# Fitting a helical minibinder to a streptococcal IPExxxVDY protein

The target is an IPExxxVDY family protein from Streptococcus, or possibly one domain of it. Its site is formed mostly by strands, mixing hydrophobic and aromatic side chains with acids and histidines. The binder has 63 residues, with two helices joined by a loop.

Target sequence: MLGIELRIAINELVVIDRLLKLLDTSHQIDHSHFFYRNVDMDYSETINWKEYFSTPATGYLHLKRIFLGEYIEDAIIIISGNEDKVDFIIEFQAESLTNKEIKNIKNFILESDMSISDKDIEVFYEEY

Starting binder: MDLRERREAIRLFSQNTLDLLDRMGDYYRREGGRIDSAEFQELYHDVVQAYLETMRALRAALR

This is the structural model for those sequences.
Amino acid sequence: MLGIELRIAINELVVIDRLLKLLDTSHQIDHSHFFYRNVDMDYSETINWKEYFSTPATGYLHLKRIFLGEYIEDAIIIISGNEDKVDFIIEFQAESLTNKEIKNIKNFILESDMSISDKDIEVFYEEY
Amino acid sequence: MDLRERREAIRLFSQNTLDLLDRMGDYYRREGGRIDSAEFQELYHDVVQAYLETMRALRAALR
Repeated sequence: MLGIELRIAINELVVIDRLLKLLDTSHQIDHSHFFYRNVDMDYSETINWKEYFSTPATGYLHLKRIFLGEYIEDAIIIISGNEDKVDFIIEFQAESLTNKEIKNIKNFILESDMSISDKDIEVFYEEY
Repeated sequence: MDLRERREAIRLFSQNTLDLLDRMGDYYRREGGRIDSAEFQELYHDVVQAYLETMRALRAALR
């Protein structure tokens, strides 16, 4: 199994909720942690991302599955940043990762029409 | 330690660290009235940022 991290640079904060919808997370959240307005709460569409990232902040989601062109089980999403920069990070595992599979994953996100470009997506994994 | 063993160690470190971050959140949720919310948010963010930087460095070192 390879540990895979997709790191997506967020240029517009509205894209955060759109990405979560694209990945089909709605009924797949096992649990989550968002420290918002002095409480730890589960993810909610009512979170004001501008307020949330007005100071350095991180949100965490553990998902039973996500959709990245195909379903991937047991994924973690980390949304972390500050007023200047926010990253949307997807952590998951796969048995292999070819250049074609990397391209397919990137294209799935790029075809979403969310103002995300190829340069905004970085892929990291344990190569051998 | 060969490359395959080093890769597996890094993957296990990642899995364990992400599990620990989840358990830190669970702990805070149970004990939140006893821990300053802003202080915990900052700590959680710093730990996550350190994790991400460490993983980037560890993966780069495999090559």

All structures and binding outcomes here are computed, not measured. Each step changes the best design so far, called the parent.

## The two helices and their connecting loop

Step 1 changes Tyr44 to Met, Arg56 to Pro and Arg59 to Asn, which is predicted to reduce binding sharply. No reliable complex emerges. In the parent, Tyr44 rests on target Phe35, Thr58 and Tyr60, and Arg59 forms salt bridges with target Glu5 and Glu126. Losing these could matter, as could putting proline inside a helix.

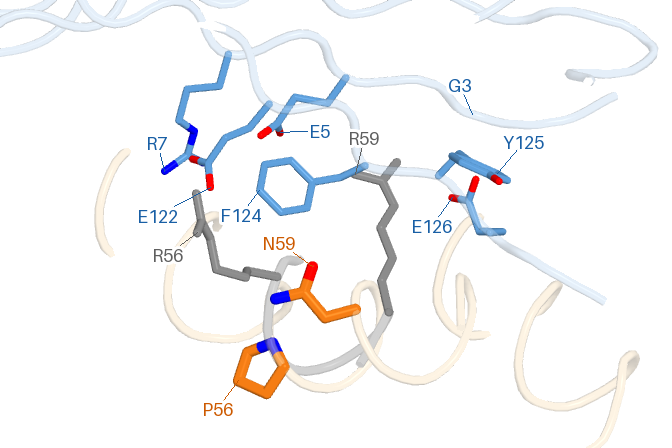
Arg59 to Asn and Arg56 to Pro, overlaid on the parent's pose near target Glu5, Arg7 and Glu126, with old side chains gray, new ones orange and target residues blue. Here and below, any dashes link polar atoms that lie close in one sampled model; only those that persist from model to model count as bonds in the text.

Step 2, His45 to Asn, Leu52 to Met and Arg56 to Gln, greatly weakens the modelled interaction. The binder's placement becomes uncertain. The parent's His45 hydrogen-bonds to target Thr58, Ser80 and the Ala57 backbone, a network the shorter asparagine may not span, though the other changes could contribute.

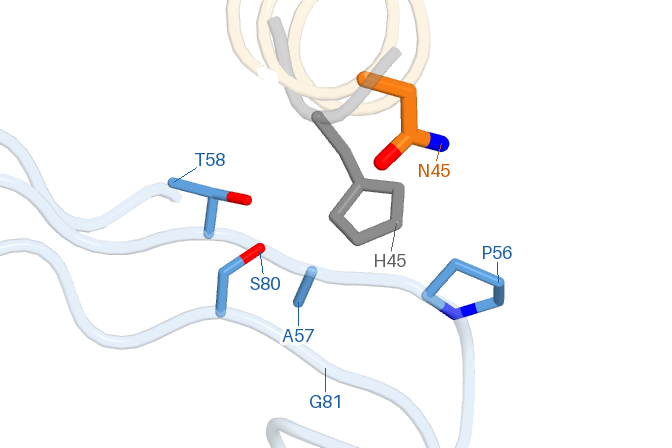
His45 to Asn, overlaid on the parent's pose near target Ala57, Thr58 and Ser80.

In step 3, Leu3 to Val, Gln15 to Lys and Tyr28 to Phe are predicted to weaken binding severely. Again no dependable pose results. The old contacts do not explain this: Leu3 has no lasting partner, Gln15 only grazes target Gln93, and phenylalanine retains the ring that Tyr28 lays against target Phe35 and Asp40.

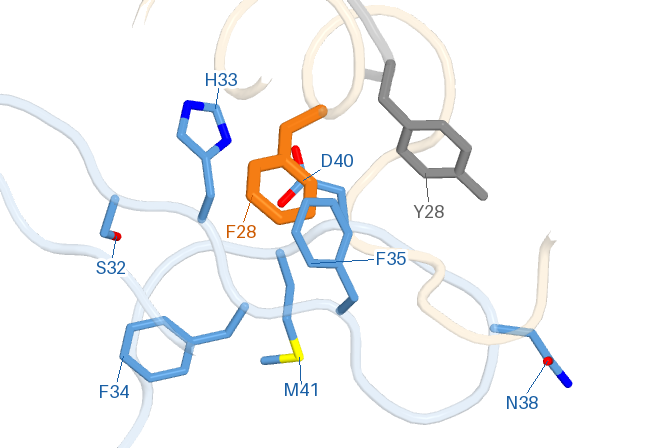
Tyr28 to Phe, overlaid on the parent's pose near target Phe35 and Asp40.

The step 4 variant, Gly25 to Glu with Leu52 to Phe, falls far below the parent in predicted binding. Its pose is unresolved. Gly25 lies close to target His33, Phe35 and Asp40, where glutamate might meet crowding and repulsion. Phenylalanine may also be too bulky where Leu52 meets target Ile89.

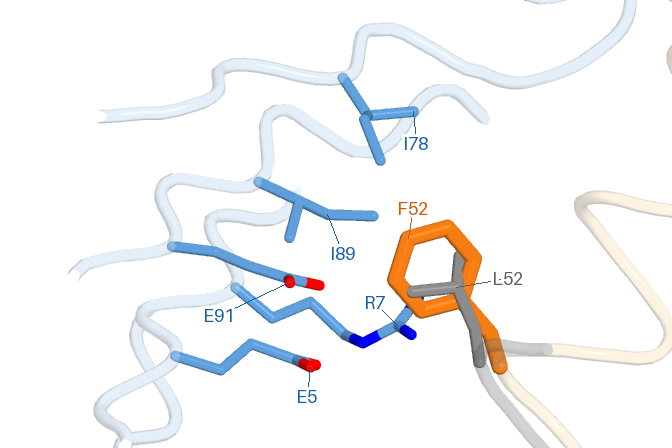
Leu52 to Phe near target Arg7 and Ile89.

Step 5 alters Arg23 to Ala, Gly32 to Pro and Ser37 to Ala, and the predicted grip tightens. Binder positions 23 and 32 have no stable target contacts before or after, while Ala37 touches target Asn38 as serine did. Elsewhere, binder Tyr51 gains packing on target Glu91. The contacts explain little, though proline may stiffen the loop. This variant becomes the parent.

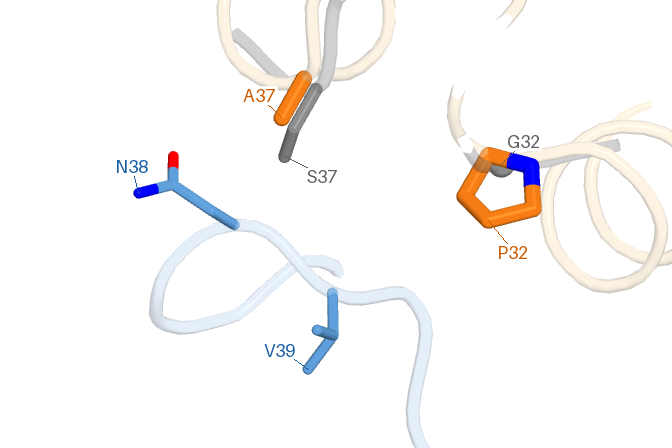
Ser37 to Ala and Gly32 to Pro, with target Asn38 and Val39.

## Around target Glu91 and across the strands

In step 6, Ser14 to Arg with Val48 to Ala boosts predicted binding. Serine scarcely reached target Glu91. Arginine forms a salt bridge with it, packs against target Gly3 and hydrogen-bonds to the backbones of target Ile4 and Phe92. Ala48 still touches target Thr58. The long, positive side chain plausibly drives the gain, though it is not tested alone. Both changes carry forward.

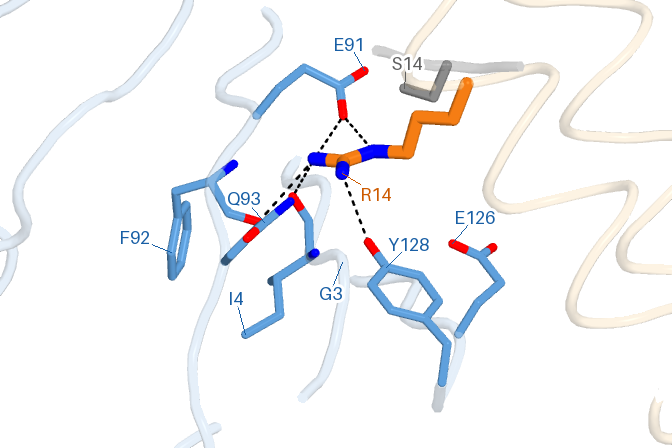
Ser14 to Arg among target Gly3, Ile4, Glu91 and Phe92.

Step 7, Arg14 to Lys with Asp26 to Asn, leaves the modelled interaction about as strong. Lysine gives up the backbone bonds but pairs with target Glu91 and Glu126, suggesting that charge and reach are what count. Asn26 keeps the hydrogen bond to target His33. The parent stays.

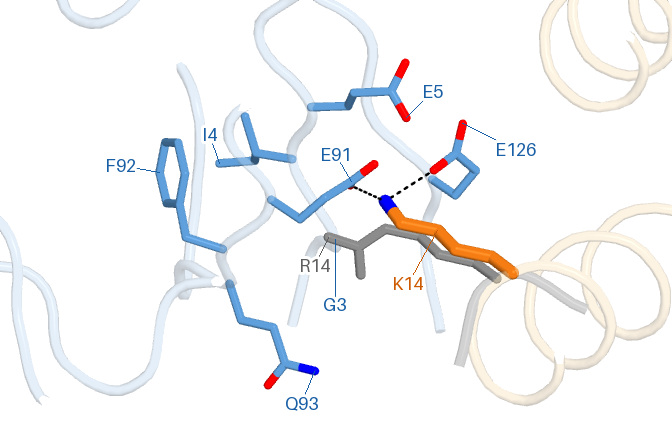
Arg14 to Lys near target Glu91 and Glu126.

In step 8, Ala48 to Val and Leu52 to Ile are predicted to weaken binding. Valine adds contact with target Ile78. Isoleucine keeps target Ile89 but loses leucine's packing and backbone hydrogen bond with target Arg7, perhaps because it branches nearer the helix.

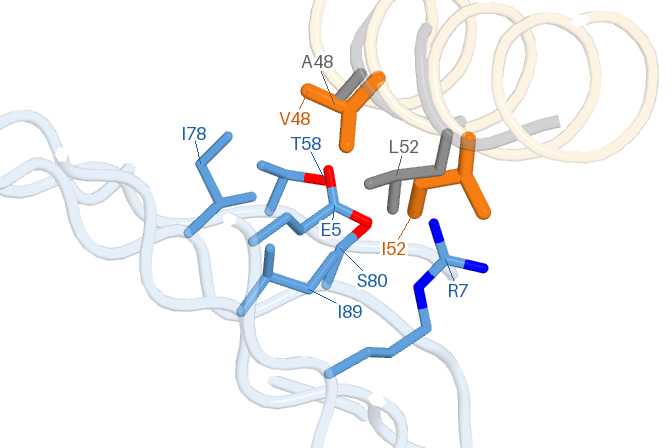
Leu52 to Ile and Ala48 to Val near target Arg7, Thr58, Ile78 and Ile89.

The step 9 variant, Leu18 to Arg with Leu21 to Phe, badly underperforms the parent in predicted binding. Arg18 gains a salt bridge to target Asp74 and still touches target Ile76, while Phe21 stays on target Tyr60. However, binder Asp22 and Arg29 lose hydrogen bonds to target His31 and the Met41 backbone, respectively. The larger side chains may unsettle the first helix.

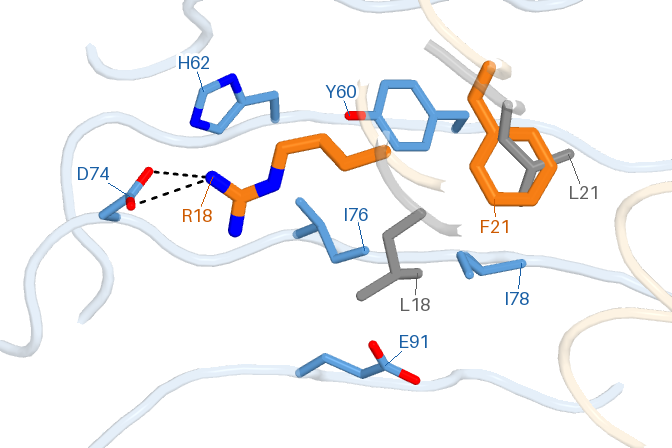
Leu18 to Arg and Leu21 to Phe near target Tyr60, Asp74 and Ile76.

Step 10 alters Asp26 to Asn and Tyr28 to Arg, keeping the predicted grip roughly as it was. Asn26 now only brushes target His33, and Arg28 retains packing on target Phe35 but not Asp40. The lost contacts appear dispensable, and the parent stays.

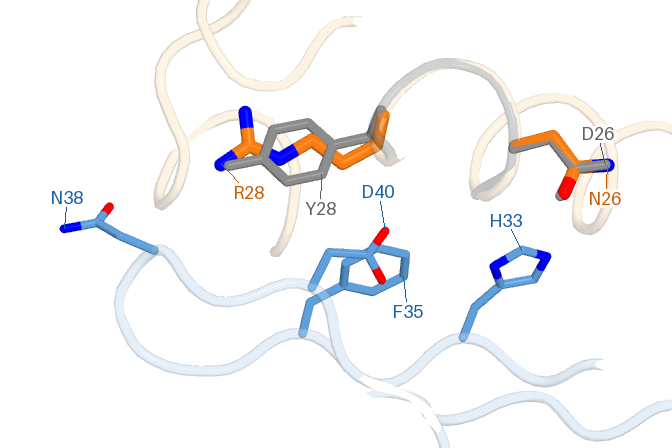
Tyr28 to Arg and Asp26 to Asn near target His33, Phe35 and Asp40.

In step 11, Arg30 to Ser with Leu52 to Ile reduces predicted binding. Neither residue at binder position 30 holds the target, while Ile52 again loses target Arg7. The echo of step 8 points toward the isoleucine.

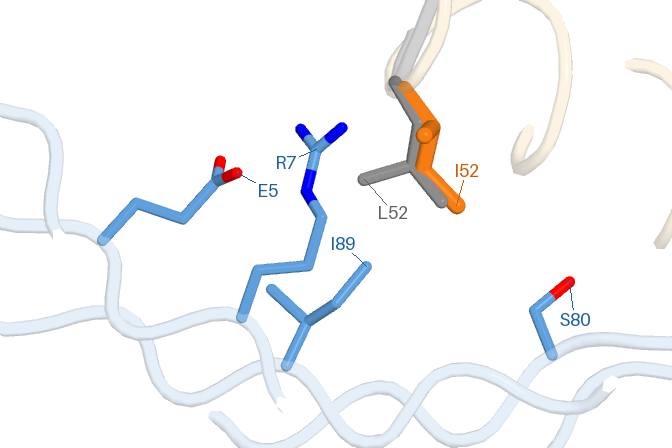
Leu52 to Ile near target Arg7 and Ile89.

Step 12, Arg14 to His, Gln41 to Ile and Tyr51 to Lys, weakens the modelled interaction. His14 keeps only a hydrogen bond to target Glu91, and Lys51 trades tyrosine's packing and hydrogen bond there for a salt bridge. Ile41 still touches target Phe35, but binder Tyr44 leaves target Tyr60. The new charge pair seemingly cannot repay these losses.

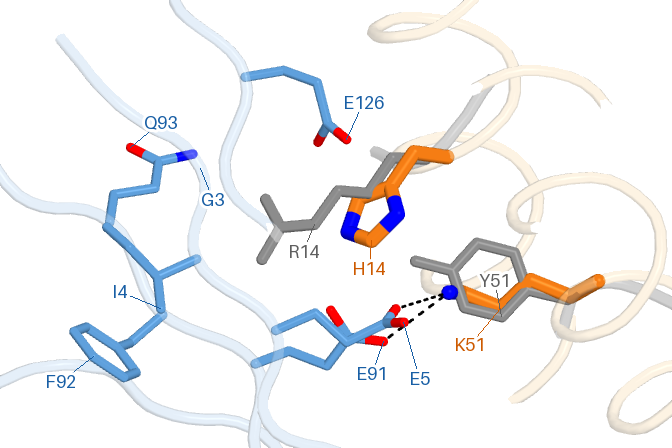
Arg14 to His and Tyr51 to Lys around target Glu91.

In step 13, Leu18 to Phe and Tyr28 to His are predicted to leave binding essentially unchanged. Phe18 keeps target Ile76 and Glu91 and adds Ile78, so this spot seems to have room for a hydrophobic ring. His28 holds target Phe35 but not Asp40. Neither change is kept.

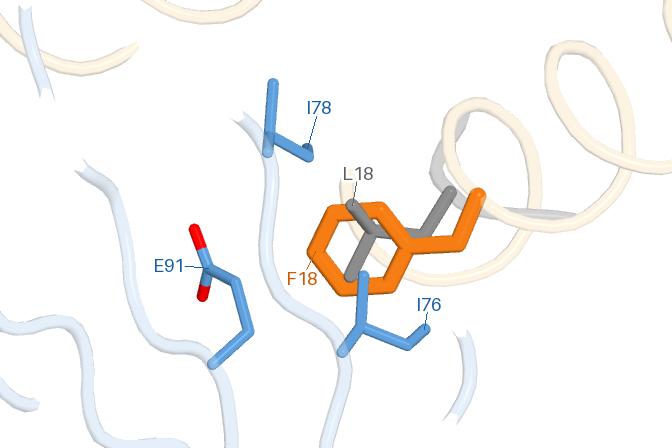
Leu18 to Phe beside target Ile76, Ile78 and Glu91.

The step 14 variant, Arg14 to Val with His45 to Val, trails the parent in predicted binding. Val14 hardly reaches target Glu91. Val45 still rests on target Pro56 and Ala57 but loses histidine's hydrogen bonds, and neighboring binder Tyr44 loses target Phe35 and Tyr60. Short, nonpolar side chains seem poor substitutes at these polar sites.

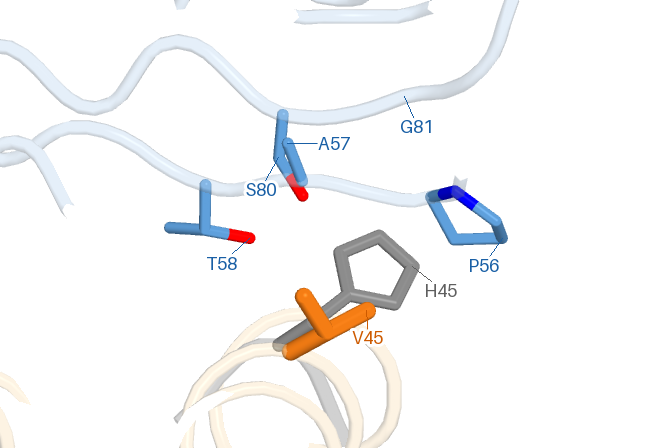
His45 to Val near target Pro56, Ala57, Thr58 and Ser80.

## The Tyr60 surface and the patch around target Arg7

Step 15 alters Leu21 to Val, Tyr44 to Glu and Arg59 to Glu, and the predicted grip loosens drastically. No trustworthy pose remains. Leu21 and Tyr44 both covered target Tyr60 in the parent, and glutamate at binder position 59 would face target Glu5 and Glu126. Lost packing and charge repulsion are both plausible causes.

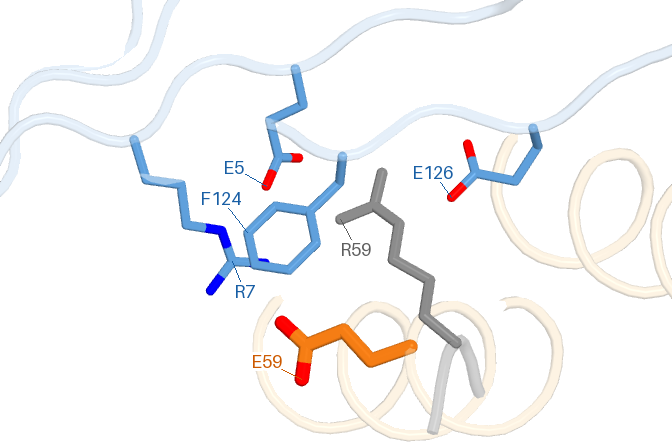
Arg59 to Glu, overlaid on the parent's pose near target Glu5 and Glu126.

In step 16, Asp22 to Glu, Gln41 to Arg and Arg56 to Leu boost predicted binding. The longer Glu22 keeps its hydrogen bond to target His31 and adds bonds to target Tyr60 and His62. Arg41 retains target Phe35 packing and gains hydrogen bonds to target Thr55 and the Phe35 and Tyr52 backbones. Leu56 gives up a salt bridge to target Glu122, but removes a positive charge near target Arg7 and packs against that residue and Phe124. Any of these could help, and all are kept.

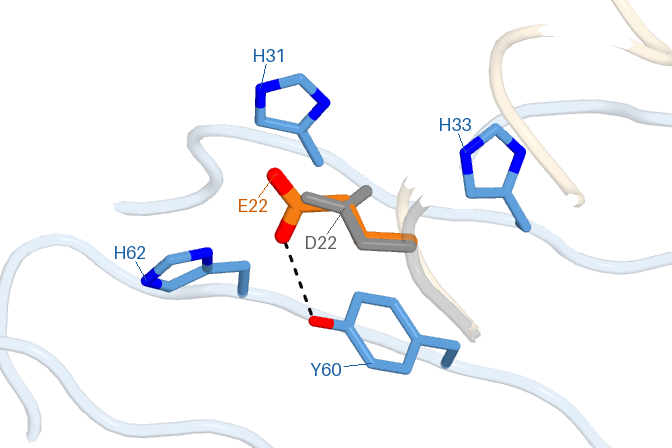
Asp22 to Glu among target His31, His33, Tyr60 and His62.

## The whole interface

The best design combines steps 5, 6 and 16. Its interface is confidently modelled, and its predicted binding far exceeds the starting binder's.

Final binder: MDLRERREAIRLFRQNTLDLLEAMGDYYRREPGRIDAAEFRELYHDVAQAYLETMLALRAALR

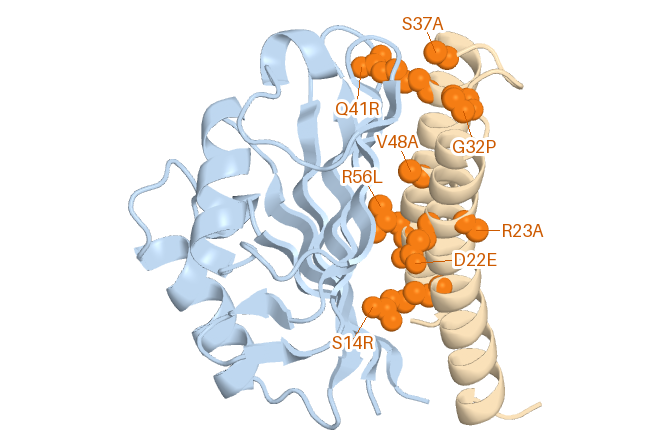
The final complex, with the target pale blue, the binder pale orange and side chains differing from the start as orange spheres.

Because changes came in groups, single-position preferences remain inferences. On the binder's first helix, the predictions favor arginine or lysine at 14 for target Glu91, leucine or phenylalanine at 18 over target Ile76, and Leu21 on target Tyr60. Glu22 reaches target His31 and His62, while Arg29, never varied, pairs with target Asp40 and Asp42.

On the second helix, they favor Arg41 and His45 for hydrogen bonds, Tyr44 across target Phe35 and Tyr60, a small residue at 48, and Tyr51 against target Glu91. Leucines at 52 and 56 suit the surface around target Arg7, and Arg59 complements target Glu5 and Glu126.

The predictions discourage short side chains at binder position 14, arginine at 18 combined with bulk at 21, isoleucine at 52, and proline within the helix. Acids at 25, 44 or 59 likewise appear only in variants predicted to bind much more weakly.